# Residue changes at a modelled interface between an antibody Fv and a PTS EIIB type-3 domain protein

## The starting design and how it sits

The target is the PTS EIIB type-3 domain-containing protein from *Melissococcus plutonius*, part of a bacterial sugar-uptake system. Structures and outcomes alike are computed, the outcomes from interface scores, and none is measured by experiment.

Target: MTTIYIYPKANVGLRGVAIGLDHKGLSLQKFSTTLKNKLENYIHSSCRKDIYVDVCDGSQSPEELLEKEEALVLISPYLKKEVKEKLPQIVLLTEDEFFSVSLDRIYRLIDNL

Starting design, heavy and light variable domains: VH: QVQLVQSGAEVKKPGASVKVSCKASGYTFTSHYLNWVRQAPGQGLEWMGNINPHSGSTNYNEKFKNRVTMTRDTSTSTVYMELSSLRSEDTAVYYCARFRLMPGSYWGQGTLVTVSS VL: DIVMTQSPDSLAVSLGERATINCKSSQSLDELFGVGNALTWYQQKPGQPPKLLIYWASMRASGVPDRFSGSGSGTDFTLTISSLQAEDVAVYYCQNVDVSTVTFGGGTKVEIK

A model of the two together, with the target as the first chain:
């Protein structure tokens, strides 16, 4: 079983102020949900019953998520500065990927999980 | 604990066929491709192909495509590799294996197939 | 198809010395997956199946001693044994990881000098 985490923001600083939001803030949730739905559709069409997709709230670091279970962490391009370790399971998304414009690279990763 | 357990050694004559089995346990059988890899004595590893146990779909190395057939039985969590028109150069240890980008690549114990006239 | 070329074919190293094994792919493995290099290293001892050492080019598998390390990217990859031990006498293989086609390097036999 593998969980793919969509990591759109991090709770850092005082009271978990979100980092990685665009100026509009609200559109971030829409795009994370759209990305989740596209990945789930691909996983379903590929008949993969061992892969789950979840959108993170930022309360756990990518490293903490990887310690708890077998996972792939897809990080918002706007959180580039927040990535502290270079682990292959921590995948920095392009803007096109985050906004679901082109997902071929992510689909190929899923195929080899 | 993931295990891949293969059928026993076989001795065959040229022109015959061999069918090797690989029984998987310790994971969801239908969720991972199973690969067949052979190794002739003193030689390297040679990928023969794989099977998706869910769909039964296969990818074959072009070298073996006309002689190899891979099948599965989901009720017994078992895959099979059949190689036909055997030649002496097909003498090898045949492995089943699960490959992943993540940790969890596992190999069966190997099955020696000897082809001798 | 990807061709994986290992060098040298055999290597004799004194106990406690460094062993270096090279693997070159005919195509960039970085470009195939876009983020990481989908290269695996195996150790095979006589009469045994291959054993996983390194996954995703540089990640040490569980239970693998710290003296084993993987490095490289794109087309050029290296397995290093920093201080050779008697139990490290084996044949080592690199492998690209792709569900549609799998290729192994030719192997490198490591012996004690």
């Amino acid at each position: 079983m593998t969980t793919i985490y969509i990591y759109p923001k991090a709770n850092v600083g005082l009271r978990g102020v979100a980092i990685g939001l665009d100026h509009k803030g609200l559109s971030l949730q829409k795009f994370s949900t759209t990305l989740k739905n596209k990945l789930e559709n691909y996983i379903h069409s590929s008949c993969r019953k061992d892969i789950y997709v979840d959108v993170c709230d930022g309360s756990q670091s990518p490293e903490e998520l990887l310690e708890k279970e077998e996972a792939l962490v897809l990080i918002s391009p706007y959180l580039k500065k927040e990535v502290k370790e270079k682990l292959p399971q921590i995948v920095l998304l392009t803007e096109d990927e985050f906004f679901s414009v082109s997902l071929d690279r992510i689909y190929r990763l899923i195929d080899n999980l | 604990q993931v295990q891949l357990v293969q059928s026993g050694a076989e001795v065959k004559k040229p022109g015959a066929s061999v069918k090797v089995s690989c029984k998987a346990s310790g994971y969801t059988f239908t969720s991972h491709y199973l690969n067949w890899v052979r190794q002739a004595p003193g030689q390297g590893l040679e990928w023969m192909g794989n099977i998706n146990p869910h769909s039964g779909s296969t990818n074959y190395n072009e070298k073996f495509k006309n002689r190899v057939t891979m099948t599965r039985d989901t009720s017994t969590s078992t895959v099979y590799m059949e190689l036909s028109s055997l030649r002496s150069e097909d003498t090898a240890v045949y492995y089943c294996a699960r490959f992943r980008l993540m940790p969890g690549s596992y190999w069966g114990q190997g099955t020696l197939v000897t082809v001798s006239s | 198809d990807i061709v994986m070329t290992q060098s040298p074919d055999s290597l004799a190293v004194s106990l406690g010395e460094r062993a270096t094994i090279n693997c070159k792919s005919s195509q960039s493995l970085d470009e195939l997956f876009g983020v990481g290099n989908a290269l695996t290293w195996y150790q095979q001892k006589p009469g045994q199946p291959p054993k996983l050492l390194i996954y995703w080019a540089s990640m040490r598998a569980s239970g693998v001693p710290d003296r084993f390390s993987g490095s490289g990217s794109g087309t050029d990859f290296t397995l290093t044994i920093s201080s050779l031990q008697a139990e490290d006498v084996a044949v080592y293989y690199c492998q690209n990881v792709d569900v549609s086609t799998v290729t192994f390097g030719g192997g490198t036999k490591v012996e004690i000098k």

Residues are numbered sequentially along each chain, not by an antibody scheme. In the model, the heavy chain reaches target loop residues C47 and R48 through H54 and the backbone of S31. In CDR-H3, heavy R100 forms a salt bridge with target E70 and an H-bond with target T2, L101 pairs backbone to backbone with target N112, and M102 packs against E70, A71, Q89 and L113. The light chain covers the helix residues: F33 and V99 lie against N112, V35 meets V91 and R105, and D98 forms a salt bridge with R108. Light W56 and M59 rest on target P88. This design is the first reference.

## Heavy CDR-H3 beside the light framework

The first mutant carries heavy R100V and light Y55K. It is predicted to destabilize the complex by a large margin, so the reference stands. Heavy R100 holds target E70 and T2 and packs on L113, while light Y55 only grazes target Q89. The mutant yields no reliable pose, so its contacts cannot be read. A likely factor is that valine has no charge to pair with E70.

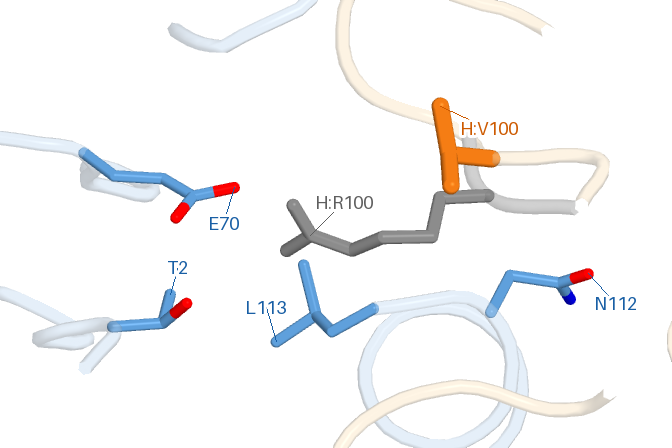
Close-up of heavy R100V near target T2, E70, N112 and L113, with the old side chain gray, the new one orange and the target residues blue. Each close-up shows one of several predicted models, with close polar atoms joined by dashes; the text follows the consensus of the predictions, so the two can differ.

## The light loops and heavy CDR-H1

The next mutant combines light F33D and V35Y, and is a much poorer predicted binder than the reference, which is kept. Before the change, F33 packs on target N112, and V35 on V91 and R105. Afterwards the model settles on no dependable pose. Aspartate may be unsuitable at 33 because it replaces a nonpolar surface with a charge; the effect of V35Y cannot be separated from it.

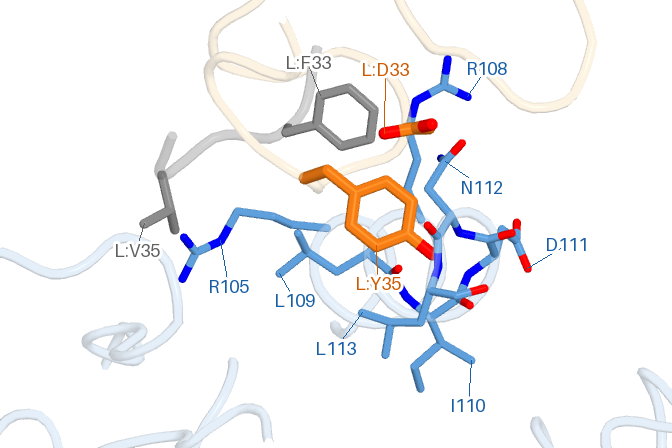
Close-up of light F33D and V35Y, with target residues from R105 to L113 drawn.

Heavy S31K and light D98Y come together in the next mutant. By the score it is far inferior, and the reference is unchanged. Heavy S31 contacts target R48 through its backbone, and light D98 forms a salt bridge with target R108; the mutant's own pose is too uncertain to interpret. Charge offers a plausible reason: tyrosine cannot keep the salt bridge, and lysine adds a positive charge near R48.

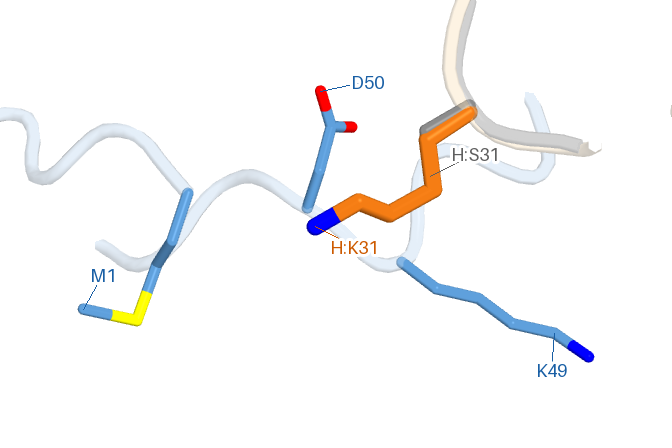
Close-up of heavy S31K, with target M1, K49 and D50 drawn.

Another mutant has three changes in CDR-L1: light E31G, G34S and V35W. It is predicted to stabilize the complex, and becomes the new reference. W35 now packs on target V83, K86, I90 and L92, where V35 met V91 and R105. S34 H-bonds to the backbone of L92, while residue 31 goes from no steady contact to a slight one with R105. Some packing by heavy M102 and light M59 is lost. The broad nonpolar surface of tryptophan probably suits this patch, but the three changes are not tested apart.

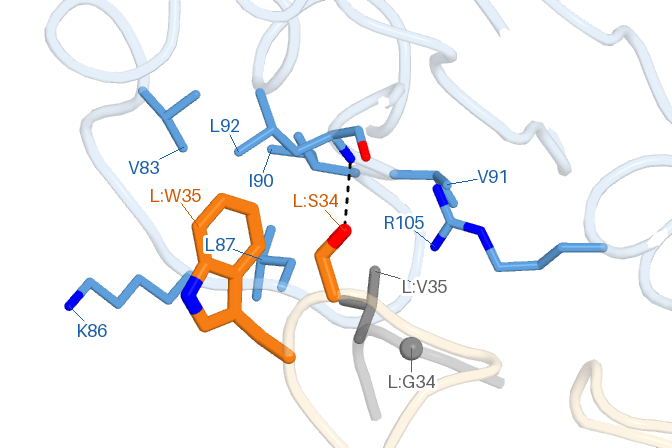
Close-up of light G34S and V35W near target V83, K86, L87, I90, V91, L92 and R105.

Heavy Y33A, light L32M and light V99L form the next mutant, which is predicted to destabilize the complex strongly; the reference remains. Residue 33 of the heavy chain has no steady target contact in either version, and M32 keeps the contacts of L32 with target R105, R108 and L109. The visible loss is at light 99, where packing on D111 and N112 and a backbone H-bond to N112 shrink to a slight touch on N112. Leucine may simply be too large there, though the mutant does not isolate that change.

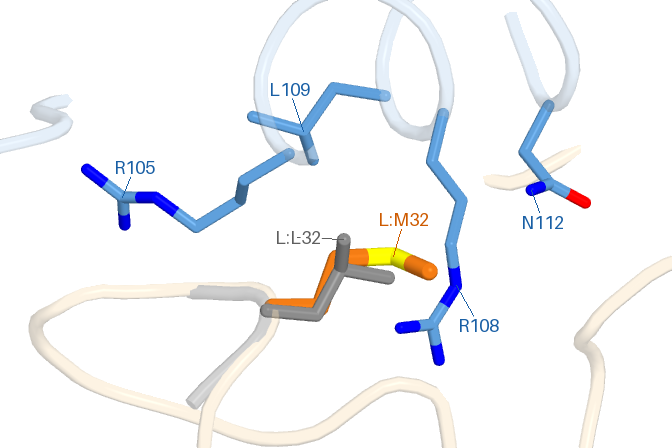
Close-up of light L32M, with target R105, R108, L109 and N112 drawn.

## Light CDR-L1 and CDR-L3 beside the target helix

Heavy S105H and light G31Y make up the next mutant. It is a better predicted binder and replaces the reference. The contacts do not explain why: H105, like S105, has no steady target contact, and Y31 touches target R105 as lightly as G31 did. Elsewhere, heavy M102 gains packing on L72, while light L32 loses its backbone H-bond to R105, F33 its packing on L109 and S34 its packing on L92.

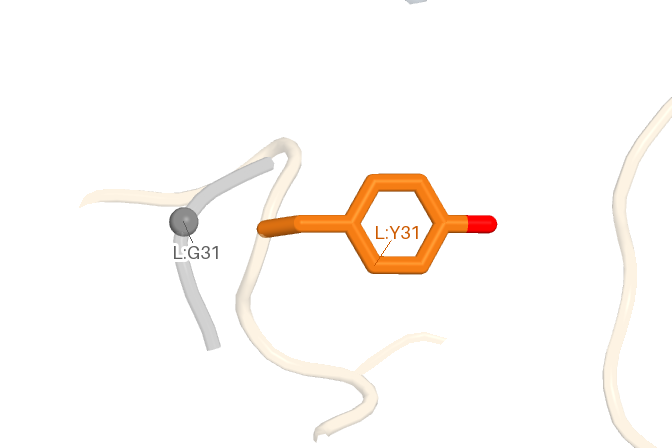
Close-up of light G31Y, with no target residue close enough to be drawn.

With light F33V and V97K, the next mutant is superior by the score and is carried forward as the reference. F33 packs on target P88; V33 packs there and also on V91 and L109. V97 only brushes N112, whereas K97 forms an H-bond with it. In the same model, light Y31 now packs on R108 and L32 regains its backbone H-bond to R105, although V99 loses its own to N112. The polar end of lysine plausibly suits polar N112, but credit is shared between the two changes.

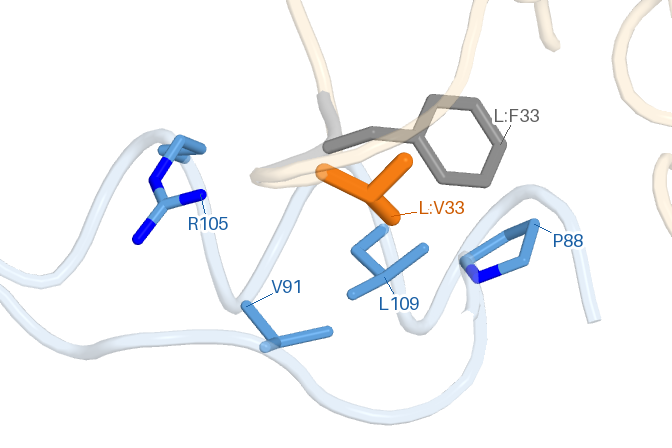
Close-up of light F33V near target P88, V91, R105 and L109.

Heavy H32Y and light D98R are paired in the next mutant, a far poorer predicted binder that leaves the reference in place. Heavy H32 H-bonds with target D50; Y32 instead H-bonds to the backbone of K68 and packs on E69. Light D98 has a salt bridge with R108 and an H-bond with N112, while R98 packs on N112 and L113. The whole pose shifts, which blurs the comparison, but placing arginine where an acid faced R108 probably brings like charges together.

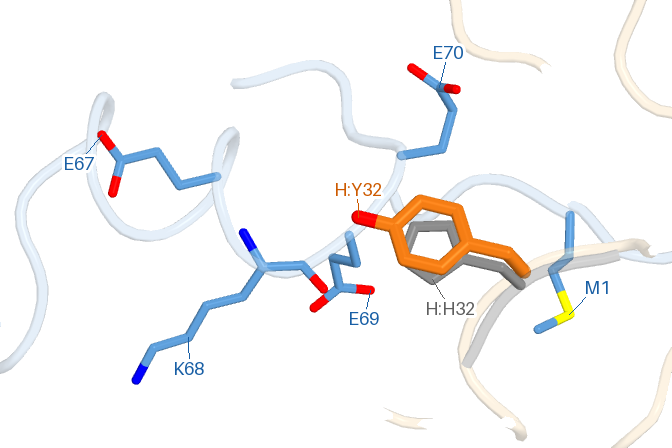
Close-up of heavy H32Y, with target M1, E67, K68, E69 and E70 drawn.

## Heavy CDR-H3 and light CDR-L1

Heavy R100N, light Y31P and light W35S are combined next. The computed effect is strongly destabilizing, and the reference holds. In the reference, R100 is bound to target E70 and T2, Y31 packs on R108, and W35 packs on V83, K86 and I90. No trustworthy pose emerges for the mutant. The small, polar serine probably cannot replace tryptophan's nonpolar surface, but the loss cannot be divided among the three changes.

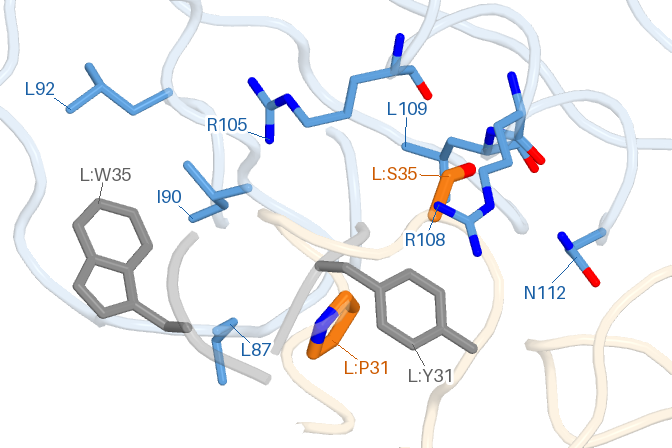
Close-up of light Y31P and W35S, with target L87, I90, L92, R105, R108, L109 and N112 drawn.

The mutant with heavy P103R and light Y55K is far inferior by the score, so the reference is retained. This comes despite a gain: P103 barely meets target E70, while R103 packs on it and forms a salt bridge. K55 gives up the slight touch of Y55 on Q89. Heavy R100 no longer packs on L113, M102 leaves E70, and light Y31 leaves R108. These losses may outweigh the new salt bridge, but the contacts do not settle the matter.

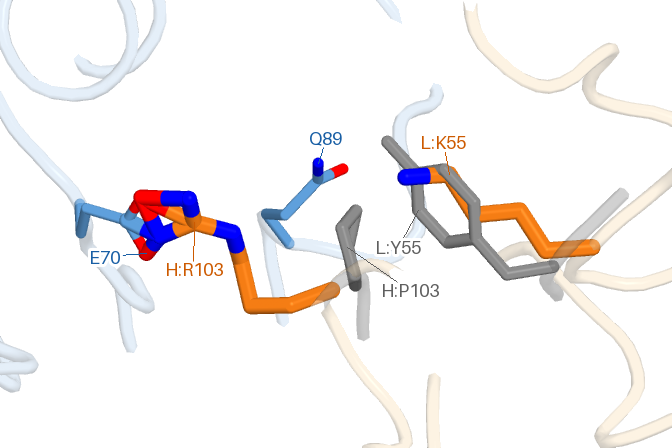
Close-up of heavy P103R and light Y55K near target E70 and Q89.

Light W35P, M59Q and T101L together give a mutant predicted to be much less stable in complex; the reference is kept. P35 has no steady contact where W35 packed on target V83, K86 and I90, and Q59 only skims P88, on which M59 packs. Residue 101 makes no steady contact either way. Light W56 gains packing on L72 and Q89, yet Y31 loses R108, and L32 loses both L109 and its backbone H-bond to R105. Loss of tryptophan's large nonpolar surface is a reasonable suspect.

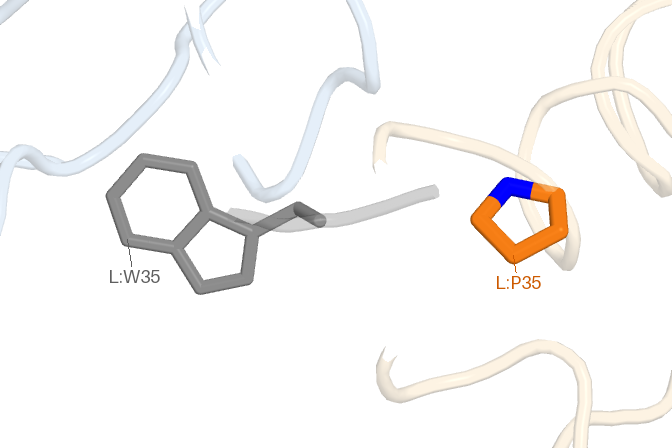
Close-up of light W35P, with no target residue close enough to be drawn.

Heavy R100M and light Y55S define the next mutant. The score places it far below the reference, which does not change. M100 only grazes target E70 and N112, so the salt bridge with E70, the H-bond with T2 and the packing on L113 all disappear. S55 loses the faint contact with Q89. New H-bonds, from heavy T28 to D50 and from the light V99 backbone to N112, do not compensate in the prediction. Methionine is long but uncharged, which probably matters opposite E70.

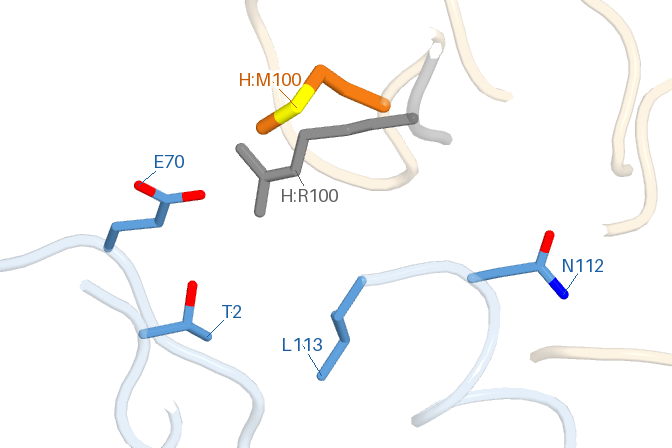
Close-up of heavy R100M near target T2, E70, N112 and L113.

## Light CDR-L1, framework and CDR-L3

In the mutant with light Y31P and Y55F, the predicted loss of stability is large, and the reference stays. Y31 packs on target R108; P31 only touches R105. F55 drops the slight contact with Q89. Neighbouring light D30 gains a salt bridge with R108, but heavy S31 loses its H-bond to the backbone of K49, and light W56 its packing on L109. Proline lacks the aromatic surface that tyrosine lays on R108, a possible reason for part of the loss.

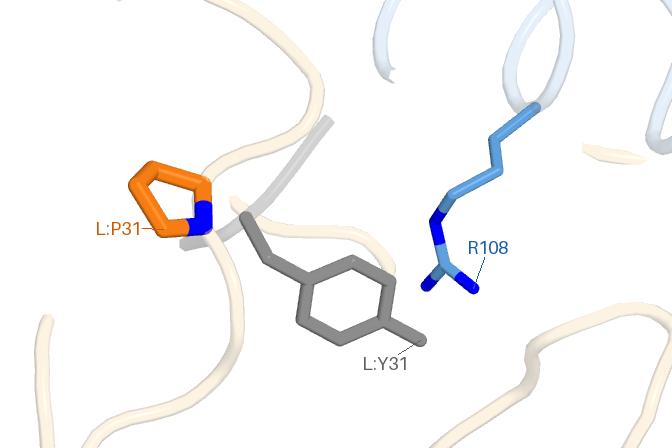
Close-up of light Y31P, with target R108 drawn.

Light L32Y, W35D and V99N are changed together, giving a far poorer predicted binder; the reference is unaltered. Y32 still packs on target R108 and L109 and adds contacts with N112, but the backbone H-bond to R105 is gone. D35 keeps only K86 of the three residues W35 packs on. N99 exchanges packing on D111 for H-bonds to the backbone of D111 and, from its own backbone, to N112. A charged aspartate is probably a poor match for nonpolar V83 and I90.

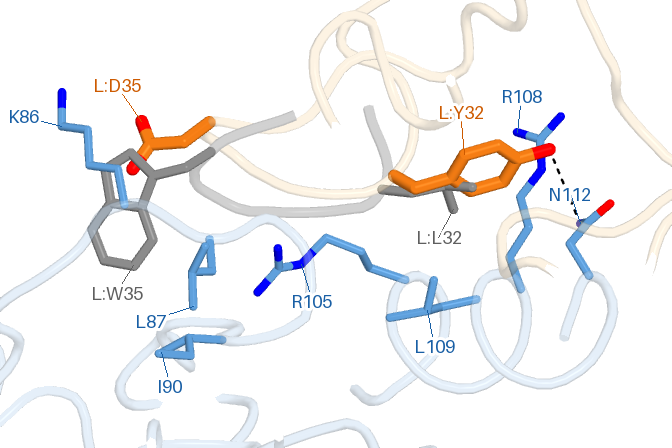
Close-up of light L32Y and W35D near target K86, L87, I90, R105, R108, L109 and N112.

Light Y55Q and K97Q make a mutant that is predicted to destabilize the complex, plainly but less drastically than a pose-breaking change, and the reference is not replaced. Q97 keeps the H-bond with target N112, and Q55 loses only a slight touch on Q89. Heavy T28 and S31 gain H-bonds with D50, and N52 gains one to the backbone of S46. Against these, heavy R100 loses its packing on L113, and light V33 and W56 lose theirs on L109. The contacts give no clear reason for the outcome.

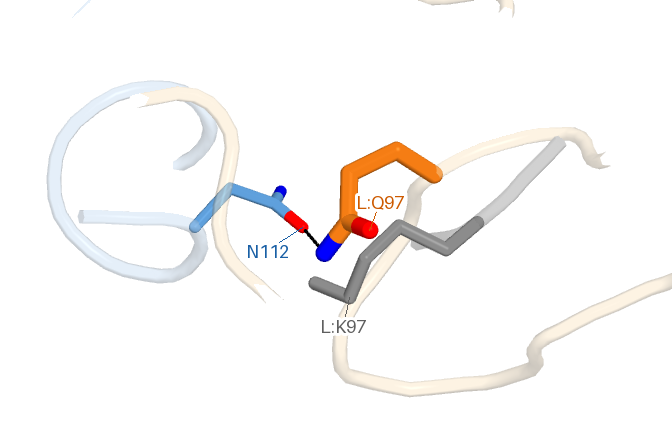
Close-up of light K97Q, with target N112 drawn.

## The whole interface

The best design overall is the mutant that introduced light F33V and V97K. Relative to the start it carries heavy S105H and light E31Y, F33V, G34S, V35W and V97K, and it is a far better predicted binder.

Best design, heavy and light variable domains: VH: QVQLVQSGAEVKKPGASVKVSCKASGYTFTSHYLNWVRQAPGQGLEWMGNINPHSGSTNYNEKFKNRVTMTRDTSTSTVYMELSSLRSEDTAVYYCARFRLMPGHYWGQGTLVTVSS VL: DIVMTQSPDSLAVSLGERATINCKSSQSLDYLVSWGNALTWYQQKPGQPPKLLIYWASMRASGVPDRFSGSGSGTDFTLTISSLQAEDVAVYYCQNKDVSTVTFGGGTKVEIK

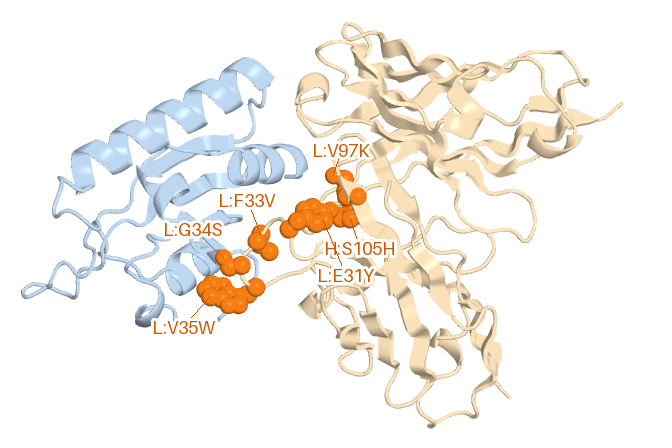
The whole final complex, with the target pale blue, the binder pale orange and the side chains that differ from the start shown as orange spheres.

## What this target wants from a binder

Every mutant combines changes, so these lessons describe what the predictions favor, not proven effects of single residues.

Opposite target E70 and T2, they favor a positive, H-bonding side chain: heavy R100 gives way to valine, asparagine or methionine only in mutants that score far worse. Opposite target R108 they favor an acid, light D98; tyrosine and arginine there both accompany large losses.

Around target V83, K86 and I90, a broad nonpolar side chain is favored at light 35. Tryptophan arrives with a gain, and serine, proline and aspartate with large losses; tyrosine was tried only beside F33D, so it remains unresolved. Light 33 favors a nonpolar residue, with valine in the best design and aspartate in a failed pose. Near the helix, the predictions favor leucine at light 32, tyrosine at 31, lysine at 97 and valine at 99, though the contacts only partly explain these preferences.

What to avoid, by the same predictions, is neutralizing heavy R100, reversing the charge of light D98, placing proline at light 31 or 35, or adding positive charge at heavy 31 near target R48 and K49. Light Y55 is also best left alone: each mutant that changes it scores worse, although its own contact is slight and other changes are always present.